# Designing a nanobody against RsfS

The target is the ribosomal silencing factor RsfS from Clostridia.

Target sequence: MTLDPGVLAETAVRAARSKKAYDIVVLNISTSSIMADNFLICTGRSTIHVKSIAEGIIEEIEKEAGLVPRLEGWRQAKWILMDYGSLIVHVFLEEDRKFYNLERLWGDAGKLGLARNE

Starting nanobody, numbered sequentially rather than by an antibody scheme: QVQLVESGGGLVQAGDSLRLSCAASGRTFGSLASGWFRQALGKEREFVAVISWSTGRTYYTDSVKGRFTISRDNAKNTVYLQMNSLKPEDTAVYYCARLNLYLGLDIDGPSGYAYWGQGTQVTVSS

Here is the predicted structure of the unmutated complex.
Amino acid sequence: MTLDPGVLAETAVRAARSKKAYDIVVLNISTSSIMADNFLICTGRSTIHVKSIAEGIIEEIEKEAGLVPRLEGWRQAKWILMDYGSLIVHVFLEEDRKFYNLERLWGDAGKLGLARNE
Amino acid sequence: QVQLVESGGGLVQAGDSLRLSCAASGRTFGSLASGWFRQALGKEREFVAVISWSTGRTYYTDSVKGRFTISRDNAKNTVYLQMNSLKPEDTAVYYCARLNLYLGLDIDGPSGYAYWGQGTQVTVSS
Repeated sequence: MTLDPGVLAETAVRAARSKKAYDIVVLNISTSSIMADNFLICTGRSTIHVKSIAEGIIEEIEKEAGLVPRLEGWRQAKWILMDYGSLIVHVFLEEDRKFYNLERLWGDAGKLGLARNE
Repeated sequence: QVQLVESGGGLVQAGDSLRLSCAASGRTFGSLASGWFRQALGKEREFVAVISWSTGRTYYTDSVKGRFTISRDNAKNTVYLQMNSLKPEDTAVYYCARLNLYLGLDIDGPSGYAYWGQGTQVTVSS
């Protein structure tokens, strides 16, 4: 491995926290899928906040790891997806997070427990 | 809104090779991996191979390991299946598909795949 999956997830969590993201959850999906090692899921209060959280994560990961993501959903910002390979970051509006419910679909994957903003 | 188009199928002899291509047009959201499935006459559609777009990690059904290779070209939004040492039991319609993260974890079953091509026939005569 060229990069520790846990370190990348921790970097993203710190950035999400600094942008005041809500309900930050990390799911370890490495035993369940080849797609990634971890999902980071978090919530913003508005589309502007969702973009701000995503920008903070992009900046911090580029600074610390030199990585840029494949980015989806930026224009509408109801669900921004940032694909770093080993880590997939999901920044949602509350309503969209509840609707898609990735935690249920990918549930029983381990949680890192690094940050929750309850 | 994405269309997947397979090409490269045909009639060949046992032991021959074929290369299938699957080009995508349009956009998908949350499509993180692409797979190949096949369906022989009178049978259920079965998983063949899958590749992650970002990492290039792959997974194969046992019956094709060592003979088939899945690959992708991210710039062309295209996935390939190189099929070597073909056998009559490989005869099937081959479908490409895009795995979607909000459909679930099942990388080797069809329920996790949101978008499908129309298929290309591969026939291997003995």

All structures here are computed, so every effect on binding is a prediction and not a measurement.

## The loop around target I34

Binder R57 in CDR2 and I107 in CDR3 both rest against target I34, and R57 forms a salt bridge with target D37. What is the binding verdict on swapping both, as R57I and I107H?

Result: Unfavorable, with weaker predicted binding. The nanobody docks differently, with I57 against target F99 and H107 against target F99 and Y100. Losing the charge pair may help unseat it, though either swap could be responsible. The starting sequence remains the working design.

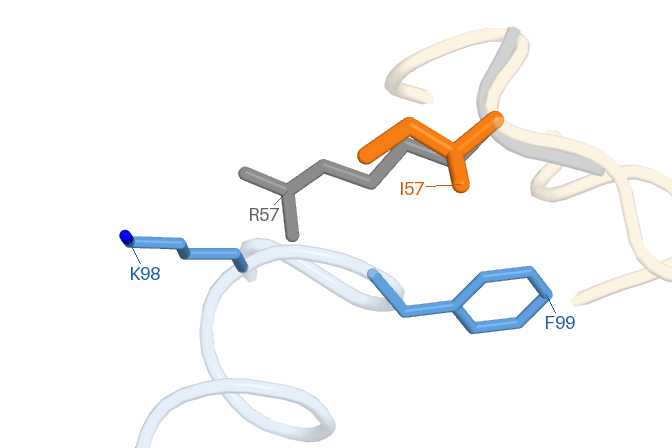
R57I near target K98 and F99, with the earlier binder overlaid on the new pose, the old side chain gray, the new one orange and target residues blue. Only one of the repeated predictions is pictured each time, with dashes for its possible hydrogen bonds; a bond that most other predictions lack is treated as absent in the text.

Binder I51 in CDR2 only grazes target I34. Does I51W raise, lower or preserve binding?

Result: It lowers predicted binding sharply, and no reliable docking emerges. This position usually points into a nanobody's core, so tryptophan may distort the base of the loop.

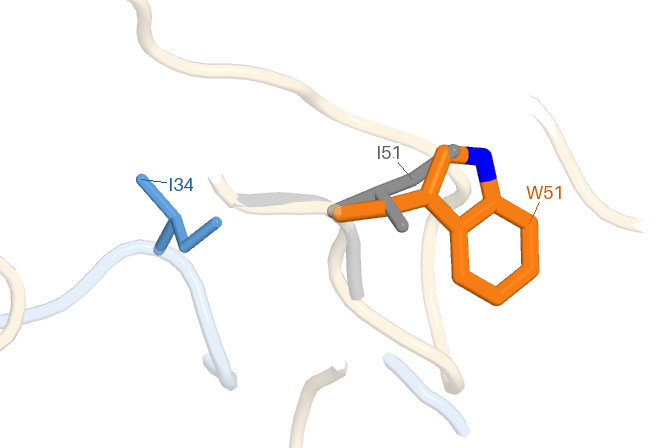
I51W and target I34, with the variant overlaid on the earlier pose.

## CDR1 and neighboring CDR2

Binder S31 in CDR1 has no consistent contact with the target. Could S31A cost the binder some of its grip?

Result: Yes, the modelled grip loosens. A31 brushes target R70, and binder L32 gains target L81 while binder V50 loses target I34. These small shifts do not clearly explain the decline.

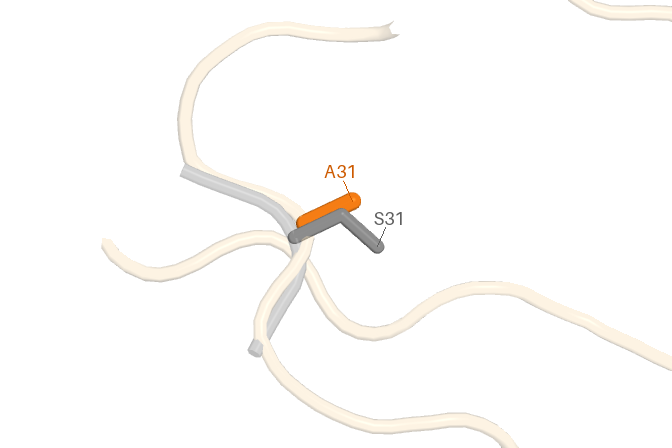
S31A, with no target residue close enough to draw.

Binder A33 in CDR1 lightly touches target M35, and binder W53 in CDR2 lightly touches target R70. Is it true that A33G with W53L would impair recognition?

Result: Not true; predicted recognition improves, and this variant becomes the working design. G33 still skims M35, while L53 has no lasting target contact. The gains lie nearby: binder S52 packs against target M35 and hydrogen-bonds to its backbone, and binder S54 meets target G85. Binder L32 and V50 lose target I88 and I34, respectively. Smaller side chains may let CDR2 settle closer, but neither swap can be credited alone.

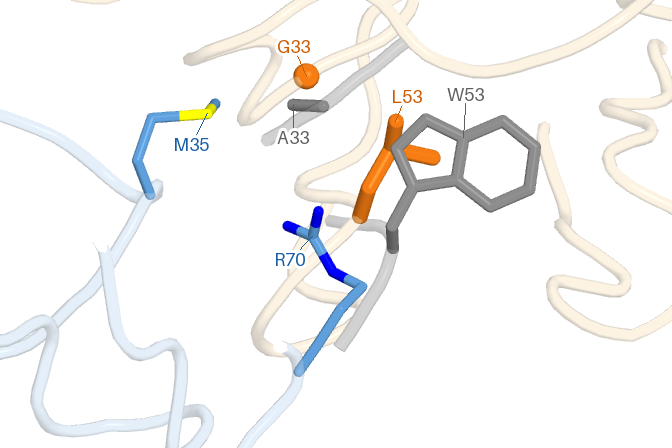
A33G and W53L with target M35 and R70.

In CDR1, the backbone of binder G30 hydrogen-bonds to target E72, and binder G33 sits at the edge of target M35. Are G30Q and G33T together likely to make the binder stickier?

Result: No, it is predicted to be less sticky. Q30 keeps the bond and reaches target W79, while T33 still only grazes M35. Binder L32 regains target I88, but binder F29 loses target L81 and binder L99 loses M35. Adding side chains at these glycines may displace useful hydrophobic neighbors.

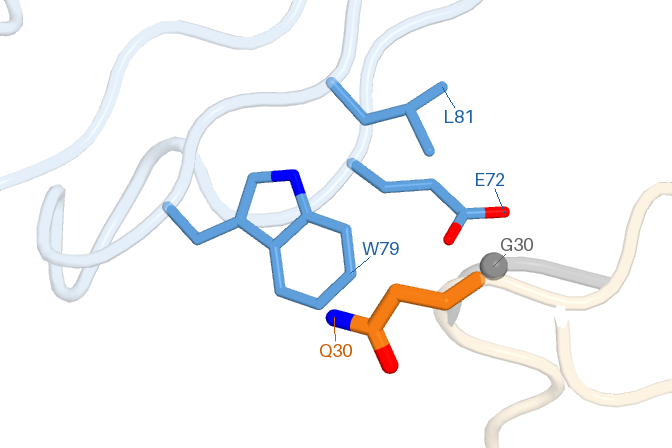
G30Q with target E72, W79 and L81.

Binder F29 in CDR1 lies across target E72, G73, W79 and L81, while binder T55 in CDR2 hydrogen-bonds to the backbone of target I34. Good or bad for binding: F29I with T55S?

Result: Very bad in the prediction, which yields no dependable pose. Serine retains a hydroxyl, whereas isoleucine cannot reproduce a flat ring. That makes F29I the likelier culprit, although the pair leaves this unproven.

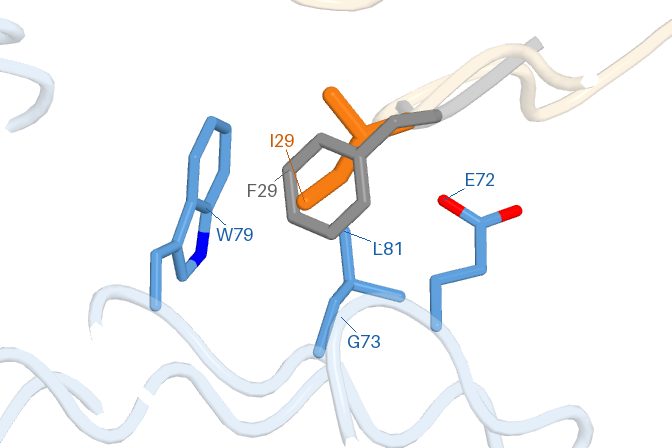
F29I with target E72, G73, W79 and L81.

What is the verdict on F29K alone, replacing that same ring over target E72, G73, W79 and L81?

Result: Unfavorable, as computed binding weakens. K29 lies against W79 and hydrogen-bonds to its backbone, but gives up the other partners and forms no salt bridge with E72. This patch appears to prefer a broad aromatic face to a flexible, charged chain.

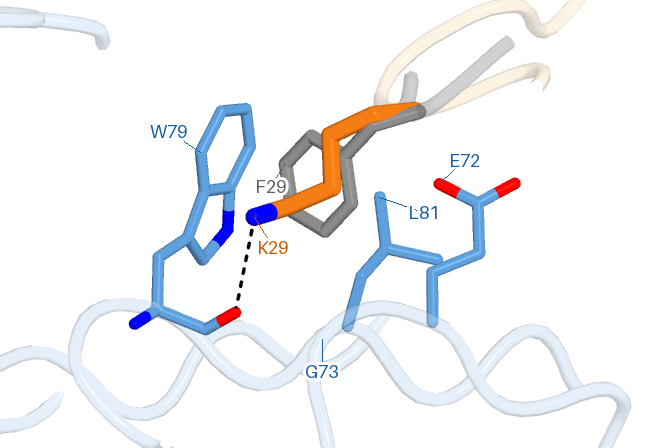
F29K with target E72, G73, W79 and L81.

## Around target M35 and W106

Binder L99 in CDR3 rests on target M35. Does L99F raise, lower or preserve binding?

Result: It raises predicted binding, and the swap joins the working design. F99 keeps M35 and also reaches target W106. Binder L32 regains target I88, and binder I107 adds M35. The larger ring probably fills spare room, bridging the target's loop methionine and helix tryptophan with one nonpolar side chain.

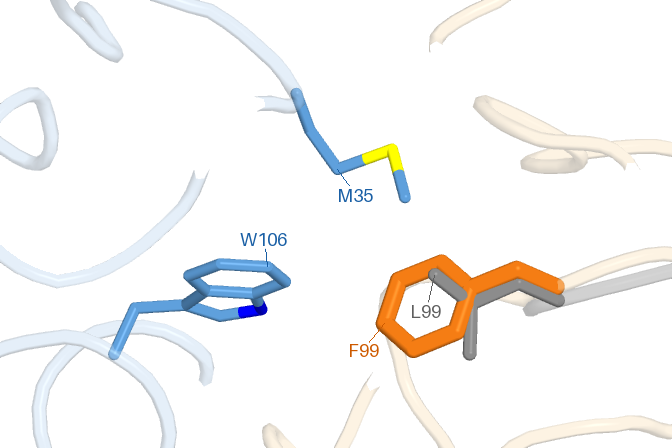
L99F with target M35 and W106.

Binder S54 in CDR2 hydrogen-bonds to target D83 and sits against target G85. Binder I107 in CDR3 contacts target I34 and M35. Could S54Y with I107W cost the binder some grip?

Result: Yes, the predicted grip loosens greatly, leaving no trustworthy pose. Both swaps put large rings where smaller residues already meet the target. Crowding is plausible at either site, and tyrosine would struggle to place its hydroxyl where serine does.

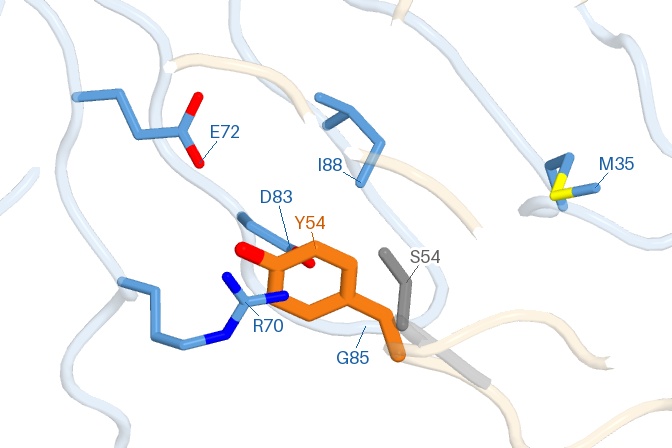
S54Y overlaid on the earlier pose, with target M35, R70, E72, D83, G85 and I88.

Binder G104 in CDR3 makes only glancing contact with target L105 and W106. Is it true that G104H would impair recognition?

Result: Not true; modelled recognition stays about steady. H104 merely brushes target L105, suggesting an edge position with room for a side chain but little to gain from one. The working design keeps glycine.

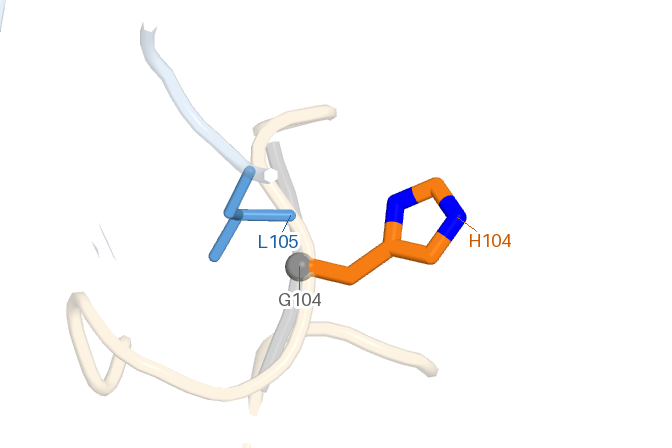
G104H beside target L105.

In CDR2, binder S54 has its hydrogen bond to target D83 and its contact with G85, while binder Y59 skims target I34. Is S54T with Y59E likely to make the binder stickier?

Result: No, it is expected to be less sticky. T54 packs against target D83, G85 and I88, but its hydrogen bond goes to the backbone of target M35. E59 lies against I34, and binder L32 loses I88. The cost could come from losing the D83 bond, from placing a charge beside nonpolar I34, or from both.

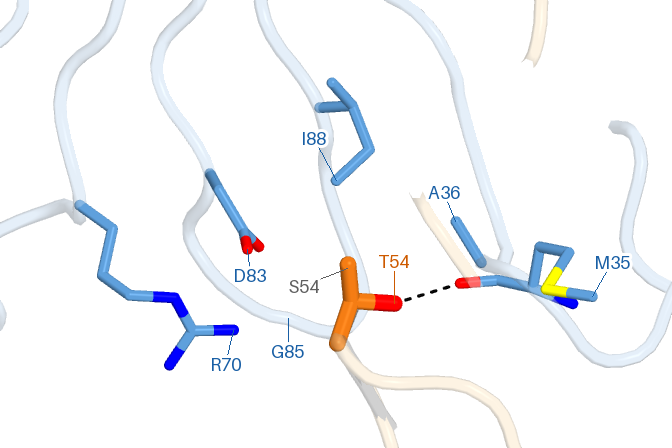
S54T with target M35, A36, R70, D83, G85 and I88.

Binder S31 in CDR1 still lacks a steady partner, while binder L105 in CDR3 leans on target L105 and W106. Good or bad for binding: S31A with L105N?

Result: Good, by prediction, and both swaps enter the working design. N105 keeps W106 and hydrogen-bonds to the backbone of target L105, while A31 brushes target R70. Binder T55 gains target G85, and binder L32 loses target I88. An amide suits exposed backbone, which leucine's side chain cannot bond to. Since S31A alone fared worse earlier, L105N is the likelier source of the gain, but it is never tested alone and the background has changed.

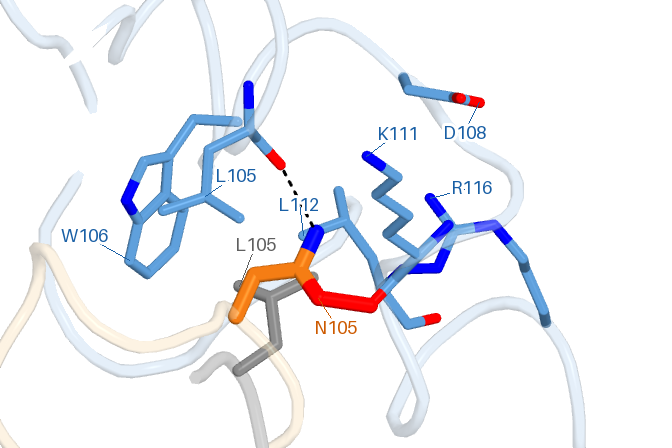
L105N with target L105, W106, D108, K111, L112 and R116.

## The target's strands and adjoining helix

Binder L101 in CDR3 nestles among target W79, H90, L102 and W106, and its backbone hydrogen-bonds to W106. What is the verdict on L101W?

Result: Strongly unfavorable, with much weaker predicted binding. W101 keeps all those contacts and adds target F39 and L81. Binder L32 regains target I88, while binder T55 loses target G85. Tryptophan may be too large for this pocket, touching more residues while fitting less well.

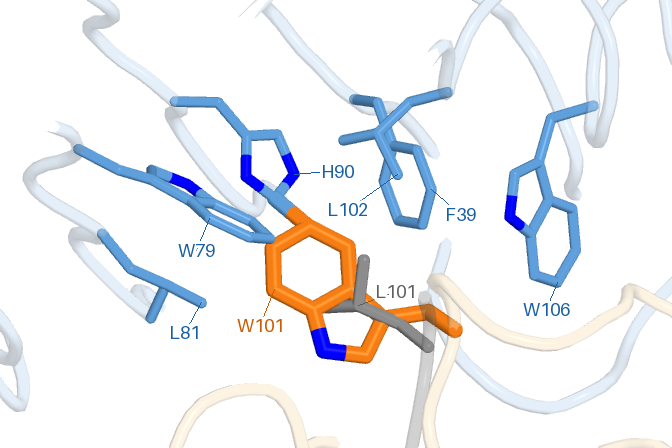
L101W among target F39, W79, L81, H90, L102 and W106.

Does L101F, a smaller ring in leucine's place among target W79, H90, L102 and W106, raise, lower or preserve binding?

Result: It lowers computed binding, though less severely than tryptophan. F101 reaches the same partners as W101, with the same shifts at binder L32 and T55. The milder penalty fits a pocket with limited room for rigid rings.

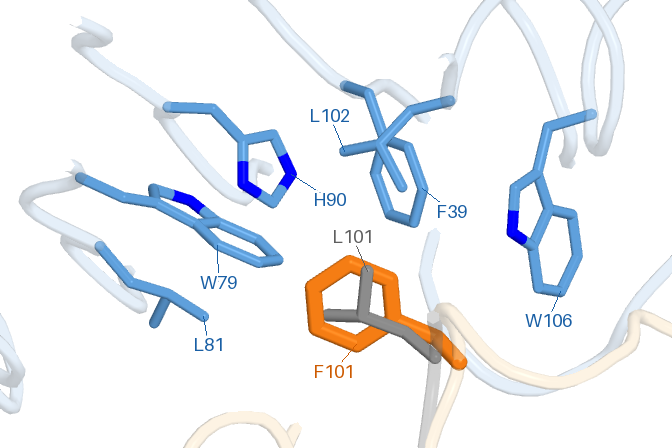
L101F among target F39, W79, L81, H90, L102 and W106.

Binder R27 in CDR1 forms a salt bridge with target D83 but also lies against the positively charged target R70. Could R27Y cost the binder some grip?

Result: No, the predicted grip stays about as before, and the working design keeps arginine. Y27 finds no stable partner, binder F29 loses target G73, and binder N105 loses its bond to the target backbone. Relief from charge repulsion may offset these losses.

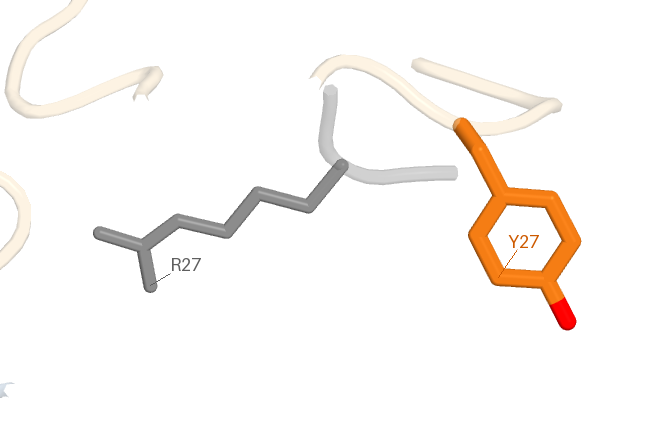
R27Y with the earlier binder overlaid on the new pose and no target residue close enough to draw.

Is it true that L101G, removing the binder side chain held by target W79, H90, L102 and W106, would impair recognition?

Result: True, predicted recognition suffers. G101 retains only the backbone hydrogen bond to W106. Binder A31 gains a backbone bond to target R70 and binder L32 regains target I88, while binder T55 loses target G85. Glycine presumably leaves the pocket empty; with both rings also faring worse, leucine looks well matched in size and shape.

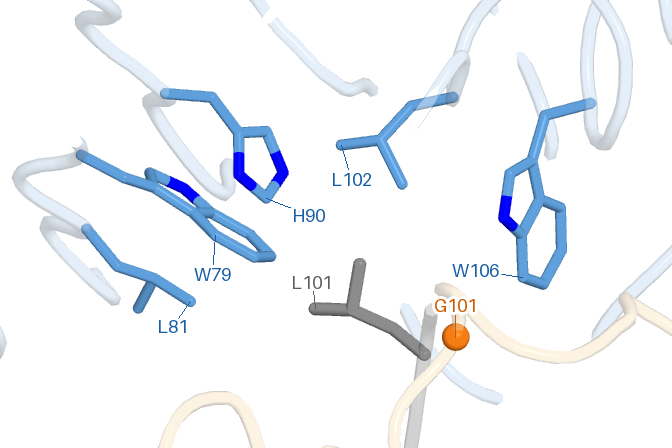
L101G with target W79, L81, H90, L102 and W106.

## The whole interface

The best design carries S31A, A33G, W53L, L99F and L105N. Its predicted binding is far better than the starting nanobody's, and its interface is modelled with confidence.

Final sequence: QVQLVESGGGLVQAGDSLRLSCAASGRTFGALGSGWFRQALGKEREFVAVISLSTGRTYYTDSVKGRFTISRDNAKNTVYLQMNSLKPEDTAVYYCARFNLYLGNDIDGPSGYAYWGQGTQVTVSS

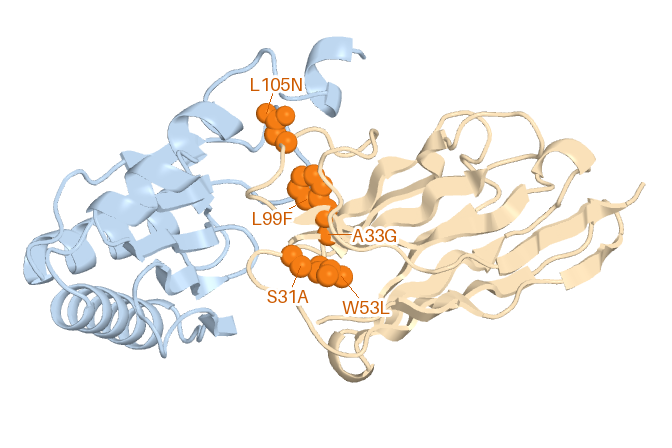
The final complex, with the target pale blue, the binder pale orange and side chains that differ from the start as orange spheres.

What does RsfS want from a binder? The predictions favor nonpolar side chains sized to their sites: binder F29 across target W79 and L81, binder F99 between target M35 and W106, and binder L101 in the pocket of target W79, H90, L102 and W106. Binder L32 and I107 add cover on target M35, and binder Y102 on target W79.

Around these, the favored design supplies polar partners. Binder S52, T55 and N105 hydrogen-bond to the target backbone at M35, I34 and L105, respectively. Binder S54 bonds to target D83, the backbone of binder G30 bonds to target E72, and binder R57 pairs with target D37. Smaller residues at binder positions 33 and 53 are favored together, while positions 27 and 104 each tolerate the swap tried.

The predictions argue against tryptophan at binder position 51, losing the ring at 29, and either aromatic bulk or glycine at 101. Changes at 30, 54, 57 and 107 also fare poorly, though only in paired swaps. A close fit appears to matter more on this surface than extra contacts.